# Designing a minibinder against YcgZ

The target is the two-component-system connector protein YcgZ: MKQRIGVEGKQLNDERTASSEDVQAVIGRVVSSLIIAGKPIYLQEIAAMLMHQANEATDPGLKKHCLEALRLIADKMN

The starting binder: NKKREPYSPEGLASLRRIGIRNQGDTIIVLQMYSKDNDPDDAFLIETEYDEDGDEISRVEYDSKEVKEAVNSDDPFLRRFAKMMMEELEQ

Structure prediction before any mutation:
Amino acid sequence: MKQRIGVEGKQLNDERTASSEDVQAVIGRVVSSLIIAGKPIYLQEIAAMLMHQANEATDPGLKKHCLEALRLIADKMN
Amino acid sequence: NKKREPYSPEGLASLRRIGIRNQGDTIIVLQMYSKDNDPDDAFLIETEYDEDGDEISRVEYDSKEVKEAVNSDDPFLRRFAKMMMEELEQ
């Protein structure tokens, strides 16, 4: 038979679910902010705002998503 | 008028350029700062983050060290330092 033992404090998949969606969300937010500010949408501006959000974040999940967004940008430009 | 820069370790310098490299499970971020595009007032912060977003190393380069970095053996740092110096000359 199968028996499932509750592992202590398991925030299973929900914290990291859809990491692609969470990364897309922070990128979309940054792009929206640039549009509202009337600024050009260049990857440098997106990266700078992502890094700013990562440095300001008190939520580790938000910081992780901002840095993962930076990783995505690096992979597409380099 | 005092504009607040998003990230400025010295409080007055502007973030001018950012470089990003994937390094396996970590990411290295280079951040170029300067005040008024003055190459003698430029500095570079190199930070490595793990996959959870925690900073695992940090190296700061003052303006003299940035100028020396144009000859670095690390092609990522060398290329970024050259771009900094080109951007800071008018």

All structures and outcomes here are computed predictions, and none has been tested in the laboratory.

## Y7N+L15Q+Q31F

Is the Y7N+L15Q+Q31F candidate predicted to bind more weakly than the starting binder, or more strongly?

More weakly. The binder's Asn7 rests on target Asn55 as tyrosine did, but Gln15 gives up leucine's contact with target Ala48, and Phe31 leaves target Met51. Binder Ile18 also shifts from Met51 to Ala48, while binder Asn22 and Asp25 lose hydrogen bonds to target Arg71. Thinner cover over this nonpolar patch may explain the result.

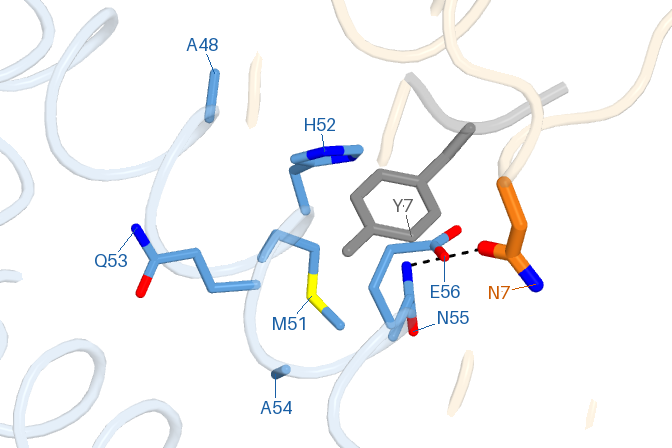
Y7N beside target Met51, His52 and Asn55, with the old side chain in gray, the new one in orange and target residues in blue. These views use one predicted model apiece and draw its polar contacts as dashes; only those that persist from model to model count as bonds in the text.

## R21I+I27V+E51L

Is R21I+I27V+E51L a neutral change for predicted binding?

Yes, about neutral, so the starting binder stays. Binder position 21 has no lasting target contact either way, and Leu51, like the glutamate, only skims the target. The shorter Val27 keeps target Arg71 but no longer reaches Leu70. The same hydrogen bonds to Arg71 disappear, as does binder Asp52's salt bridge to target Lys64, suggesting that these polar links are not essential.

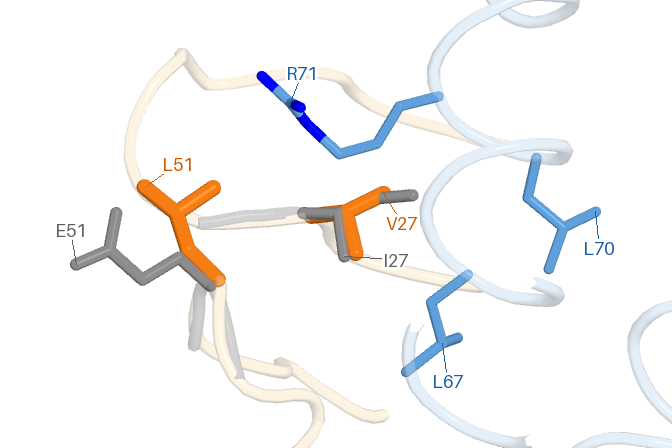
I27V and E51L near target Leu67, Leu70 and Arg71.

## I18L+G24Y+Q31L

What happens to predicted affinity with I18L+G24Y+Q31L?

It falls. The binder's Leu18 keeps isoleucine's contacts with target Gln44, Ala47 and Met51 and adds Ala48 and Met77. However, Tyr24 loses glycine's backbone hydrogen bond to target Arg71, Leu31 leaves Met51, and binder Leu15 and Asp52 lose their partners. The wider reach at position 18 apparently does not make up for the losses.

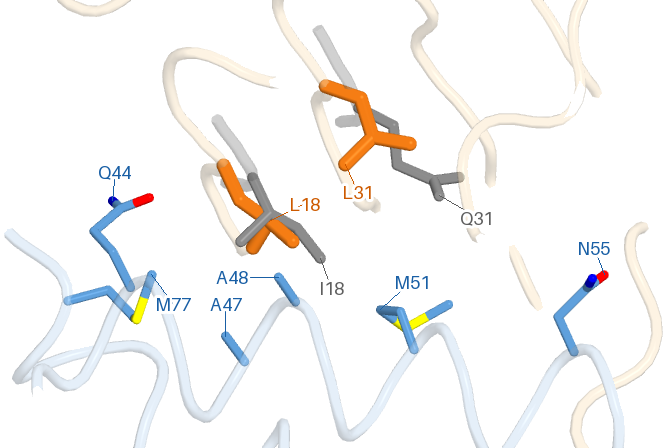
I18L and Q31L with target Gln44, Ala47, Ala48, Met51 and Met77.

## L15V+E51Q+D52F

Would L15V+E51Q+D52F be expected to bind more weakly than the best design so far, or more strongly?

More weakly, most likely. The binder's Val15 loses leucine's contact with target Ala48, although Ile18 picks it up, and Gln51 stays peripheral. Phe52 cannot form aspartate's salt bridge and only brushes target Pro60 and Lys64. Removing both negative charges beside a lysine may contribute.

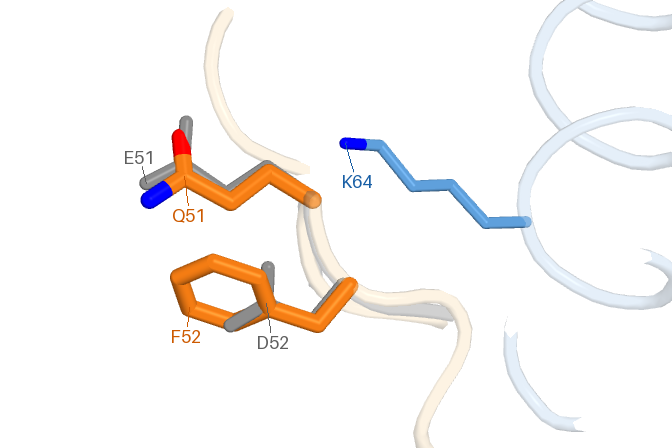
D52F and E51Q beside target Lys64.

## Y7W+R17H+E51D+D52Y

Does Y7W+R17H+E51D+D52Y leave modelled binding unchanged?

No, it is detrimental. The binder's Trp7 extends tyrosine's contact with target Asn55 to Met51 and His52, and Asp51 gains a salt bridge to target Arg71 and a backbone hydrogen bond to Lys64. His17 remains marginal, while Tyr52 forfeits the salt bridge to Lys64. The contacts do not readily explain the decline, though an aromatic ring again replaces binder Asp52.

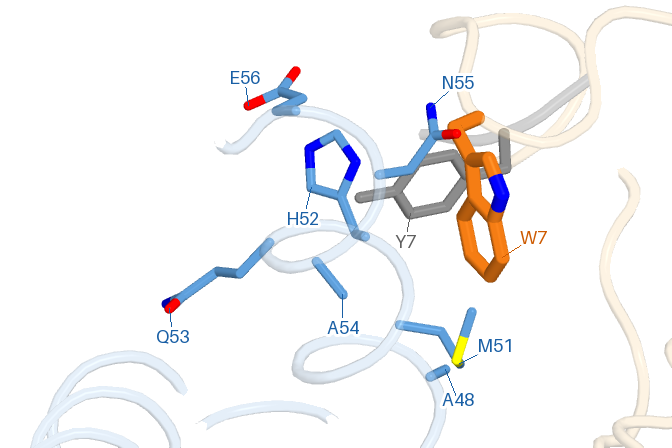
Y7W against target Met51, His52 and Asn55.

## I20V+Y49F+E51L

How does computed affinity respond to I20V+Y49F+E51L?

It holds steady, and the candidate is not adopted. The binder's Val20 still lies against target Leu70 and Ala74, adding Met77 but losing a backbone hydrogen bond to Asn78. Phe49 covers target Met51 and Leu67 just as tyrosine did, so the ring probably matters more than the hydroxyl. Leu51 again makes only glancing contact.

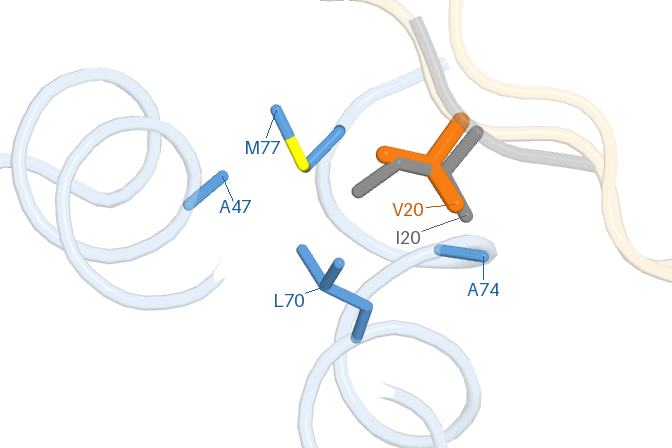
I20V among target Ala47, Leu70, Ala74 and Met77.

## Y7E+R17H+R21V+Q31V

Should Y7E+R17H+R21V+Q31V weaken or strengthen binding in the prediction?

Probably neither, as it comes out roughly equal. The binder's Glu7 loses tyrosine's contact with target Asn55, and Val31 retreats to the edge of target Met51. His17 settles more firmly on target Gln44 than arginine did, and Val21 stays out of the interface. Binder Tyr7 therefore looks dispensable, unless the small gains mask its loss.

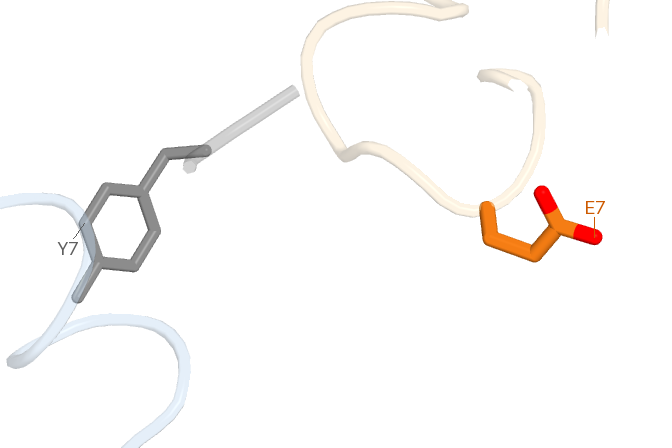
Y7E with the old binder laid onto the new pose and no target residue close enough to draw.

## Y49M+E51D+G53Y

Is Y49M+E51D+G53Y predicted to be neutral for binding?

No, it is severely detrimental. The candidate has no reliable bound arrangement, so its contacts are unknown. Met49 removes the binder ring that lay on target Met51 and Leu67, Asp51 shortens a peripheral side chain, and Tyr53 puts bulk where glycine skirted target Lys63 and Leu67. Lost packing and crowding are both plausible causes.

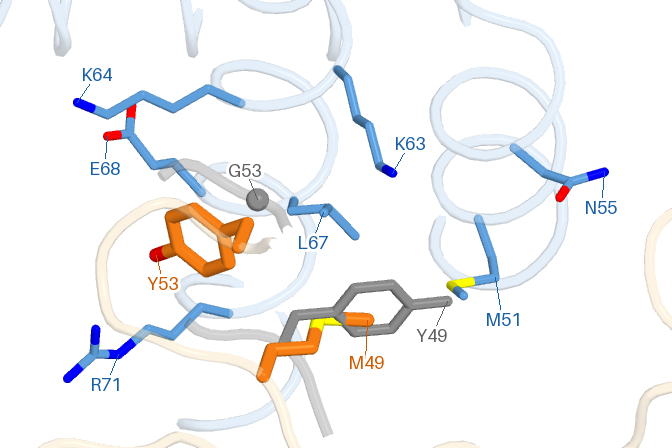
G53Y and Y49M near target Met51, Lys63, Lys64 and Leu67.

## G19N+I27L+E51L

What does G19N+I27L+E51L do to predicted affinity?

It raises it, and this candidate becomes the best design so far. The binder's Asn19 forms a hydrogen bond to target Asn78 where glycine had no steady contact. Leu27 keeps target Arg71 and exchanges Leu70 for Leu67, while Leu51 remains peripheral. E51L has already appeared in neutral candidates, which hints that the new amide or the reshaped packing is responsible.

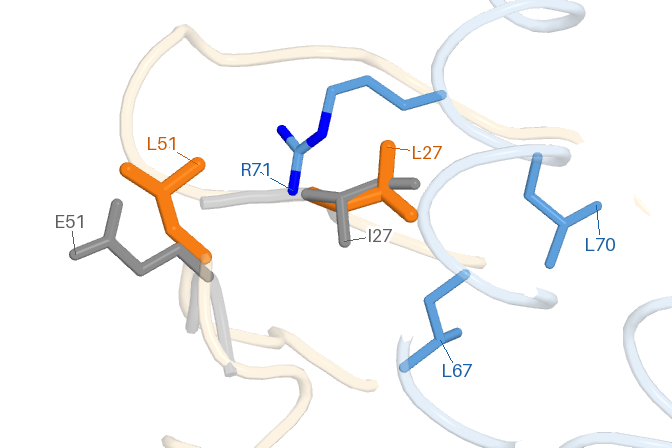
I27L and E51L beside target Leu67, Leu70 and Arg71.

## R4Q+E5D+N19Q

Is R4Q+E5D+N19Q expected to bind more weakly than the new best design, or more strongly?

More weakly. Binder positions 4 and 5 have no lasting target contact before or after. Gln19 loses asparagine's hydrogen bond to target Asn78 and merely grazes Gln44, Met77 and Asn78. The extra methylene may misplace the amide, although the other substitutions could act indirectly.

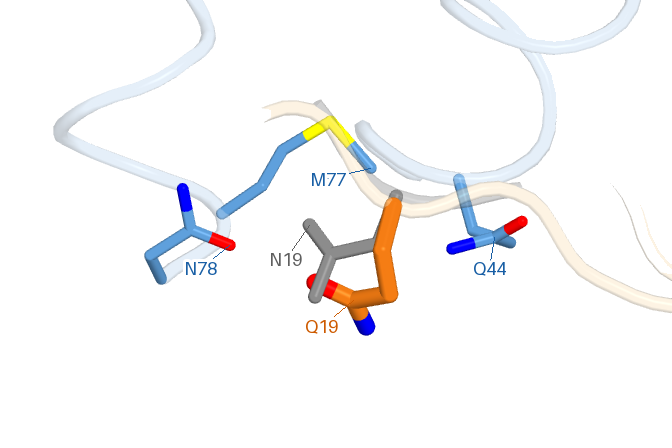
N19Q near target Gln44, Met77 and Asn78.

## A13Q+S14L+I20L+Q31E

Is modelled binding indifferent to A13Q+S14L+I20L+Q31E?

No, it benefits, and these substitutions are all carried forward. The binder's Leu20 adds target Ile73 to isoleucine's contacts with Leu70, Ala74 and Met77, though its backbone hydrogen bond to Asn78 lapses. Glu31 stays on target Met51 and gains a hydrogen bond to Asn55. Gln13 and Leu14 make little or no contact, so fuller nonpolar packing and Glu31's new bond seem the likelier explanations.

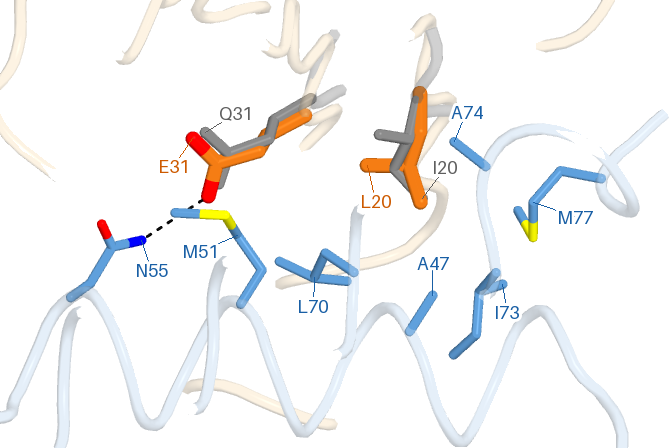
I20L and Q31E with target Met51, Asn55, Leu70, Ile73, Ala74 and Met77.

## G11H+R17H+I18M+D50E

Where does predicted affinity go with G11H+R17H+I18M+D50E?

It drops sharply. The binder's Met18 keeps isoleucine's packing on target Ala47, Ala48 and Met51 but loses the backbone hydrogen bond to Gln44, which His17 now bonds to instead. Glu50 loses aspartate's backbone hydrogen bond to target Arg71, and His11 makes no steady contact. Binder Glu31 also slips off Met51 and Asp52 parts from target Lys64, suggesting a widespread loosening.

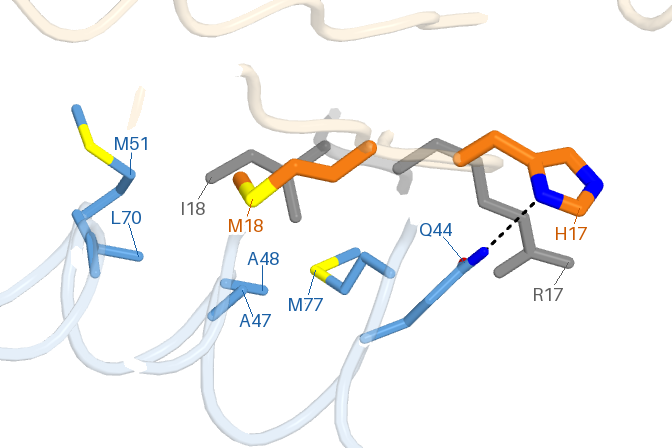
I18M and R17H near target Gln44, Ala47, Ala48 and Met51.

## L15A+M32F+G53A

Would L15A+M32F+G53A be predicted to bind more weakly than the best design so far, or more strongly?

More strongly, and it takes over as the best design so far. The binder's Ala15 largely withdraws from target Ala48, but Leu14 now lies against Ala48 and His52, perhaps because the loop has room to resettle. Ala53 rests on target Lys64, whereas glycine only skimmed the surface nearby, and binder Asn22 gains a hydrogen bond to target Asp75. Position 32 stays off the target, so any effect of Phe32 is presumably indirect.

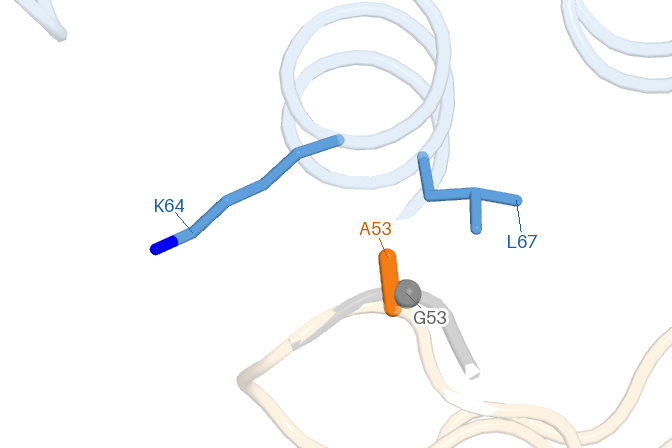
G53A beside target Lys64 and Leu67.

## N22Q+L27D+D50W

Does N22Q+L27D+D50W count as neutral for computed binding?

No, it is very damaging, and no dependable complex emerges. All the replaced binder residues touched target Arg71, with Asn22 also bonding to Asp75 and Leu27 covering Leu67. Asp27 may put a charge against a nonpolar surface, while the longer Gln22 and bulky Trp50 may disturb the hydrogen bonds.

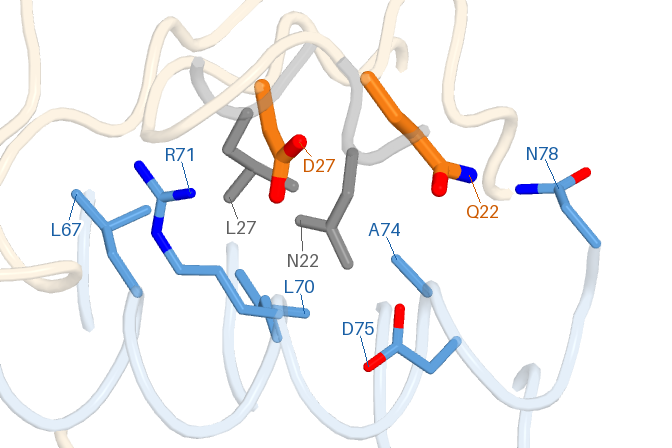
N22Q and L27D laid onto the earlier design's pose, near target Leu67, Arg71 and Asp75.

## Q13G+R17G+T26S+Y33F

What becomes of expected affinity with Q13G+R17G+T26S+Y33F?

It holds about level, so the best design so far stands. The replaced binder residues all had only fleeting target contacts. Gly13 and Ser26 now make backbone hydrogen bonds to target His52 and Arg71 respectively, Gly17 still skims Gln44, and Phe33 leaves Asn55. Binder Asn22 and Asp25 lose some of their hold on Arg71, so gains and losses may cancel.

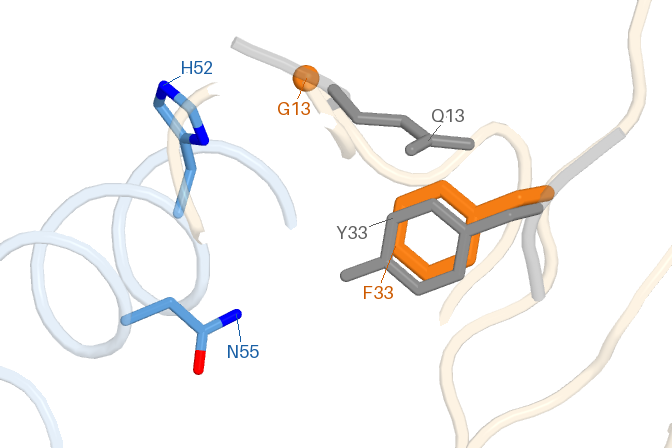
Q13G and Y33F near target His52 and Asn55.

## Q13G+R17G+N22D

Is Q13G+R17G+N22D predicted to bind more weakly or more strongly?

Probably neither, and it is not kept. The binder's Gly13 and Gly17 stay marginal, like the residues they replace. Asp22 trades asparagine's hydrogen bonds to target Asp75 and the Arg71 backbone for a salt bridge with Arg71. Either an amide or an acid seems workable beside this arginine.

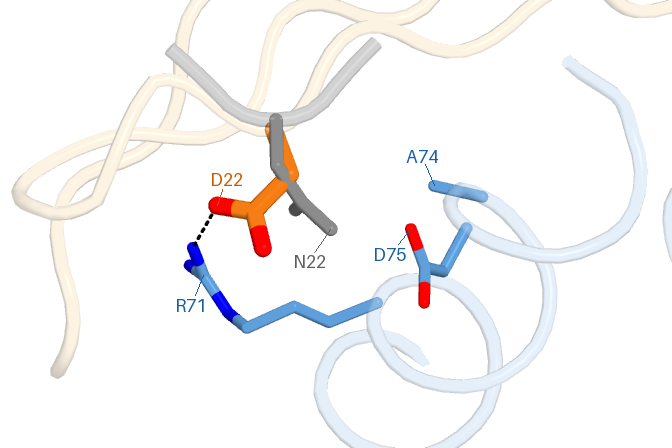
N22D with target Arg71, Ala74 and Asp75.

## R4Y+Y33F+A53S

Is R4Y+Y33F+A53S a neutral change in the predicted complex?

No, it is strongly detrimental. The binder's Tyr4, like the arginine, has no steady target contact, and Phe33 gives up a faint touch on target Asn55, as it did in a neutral candidate. Ser53 loses alanine's packing on target Lys64, while binder Asp52 loses its salt bridge and Leu27 leaves target Leu67. A hydroxyl may suit this spot poorly, though the contacts hardly explain so large a drop.

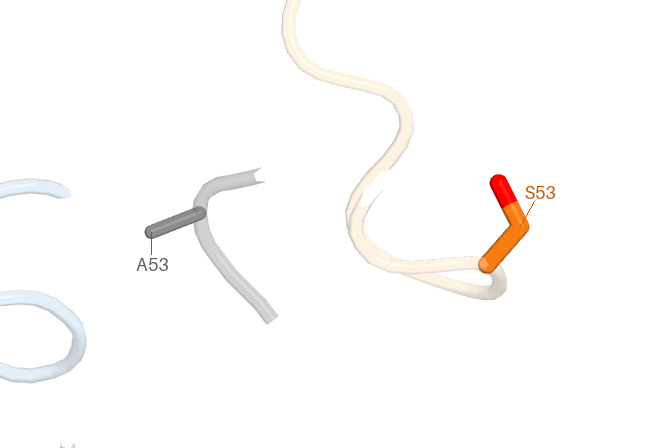
A53S with the old binder laid onto the new pose and no target residue near enough to show.

## E5P+I18S+A53V

What happens to modelled affinity when E5P+I18S+A53V is introduced?

It falls steeply, leaving no trustworthy bound structure. Ser18 removes the binder's nonpolar cover over target Ala47, Ala48 and Met51, which is a plausible cause. Val53 may also crowd target Lys64 where alanine fitted, and Pro5 constrains a binder loop position that made no steady contact.

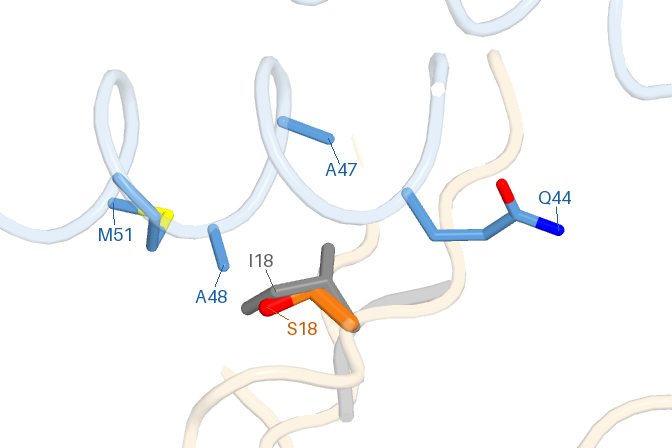
I18S beside target Gln44, Ala47, Ala48 and Met51.

## The best design overall

The best design combines G19N+I27L+E51L, A13Q+S14L+I20L+Q31E and L15A+M32F+G53A. It is predicted to bind far better than the starting binder, with a confidently modelled interface.

Its sequence is: NKKREPYSPEGLQLARRINLRNQGDTLIVLEFYSKDNDPDDAFLIETEYDLDADEISRVEYDSKEVKEAVNSDDPFLRRFAKMMMEELEQ

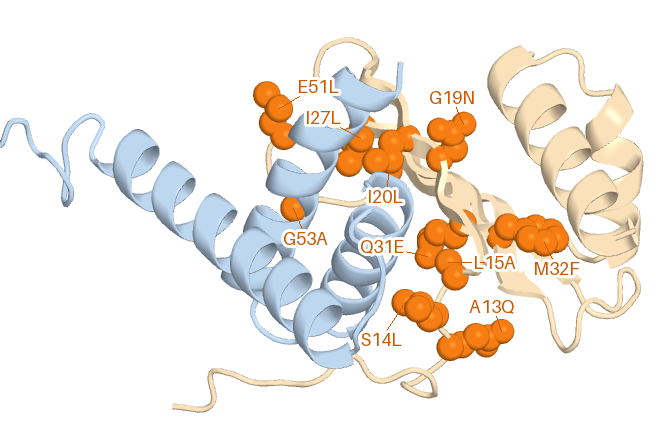
The final complex, with the target in pale blue, the binder in pale orange and side chains that differ from the start as orange spheres.

## What does YcgZ want from a binder?

The predictions favor nonpolar side chains along the target's helical surface. Binder Leu14 covers target Ala48, Met49 and His52, and binder Ile18 covers Ala47, Ala48 and Met51. Binder Val29 and an aromatic ring at position 49 also lie on Met51, with the ring reaching target Leu67. Binder Leu20 sits against target Leu70, Ile73, Ala74 and Met77, and binder Leu27 against Leu67 and Arg71.

Around that packing, they favor well-placed polar groups: binder Glu31 for target Asn55, asparagine or aspartate at binder position 22 for target Arg71, and binder Asp52 for target Lys64, with a small Ala53 alongside. Binder Asn19 fares better than glutamine, although its bond to target Asn78 is not a steady feature of the final complex. The backbones of binder Asp25, Tyr49 and Asp50 also bond to Arg71, but such links come and go with little apparent cost.

The predictions disfavor candidates that replace binder Ile18 or Asp50, put a charge at position 27, remove the ring at 49, place an aromatic at 52, or go larger than alanine at 53. Because substitutions always come in groups, each of these preferences remains an inference.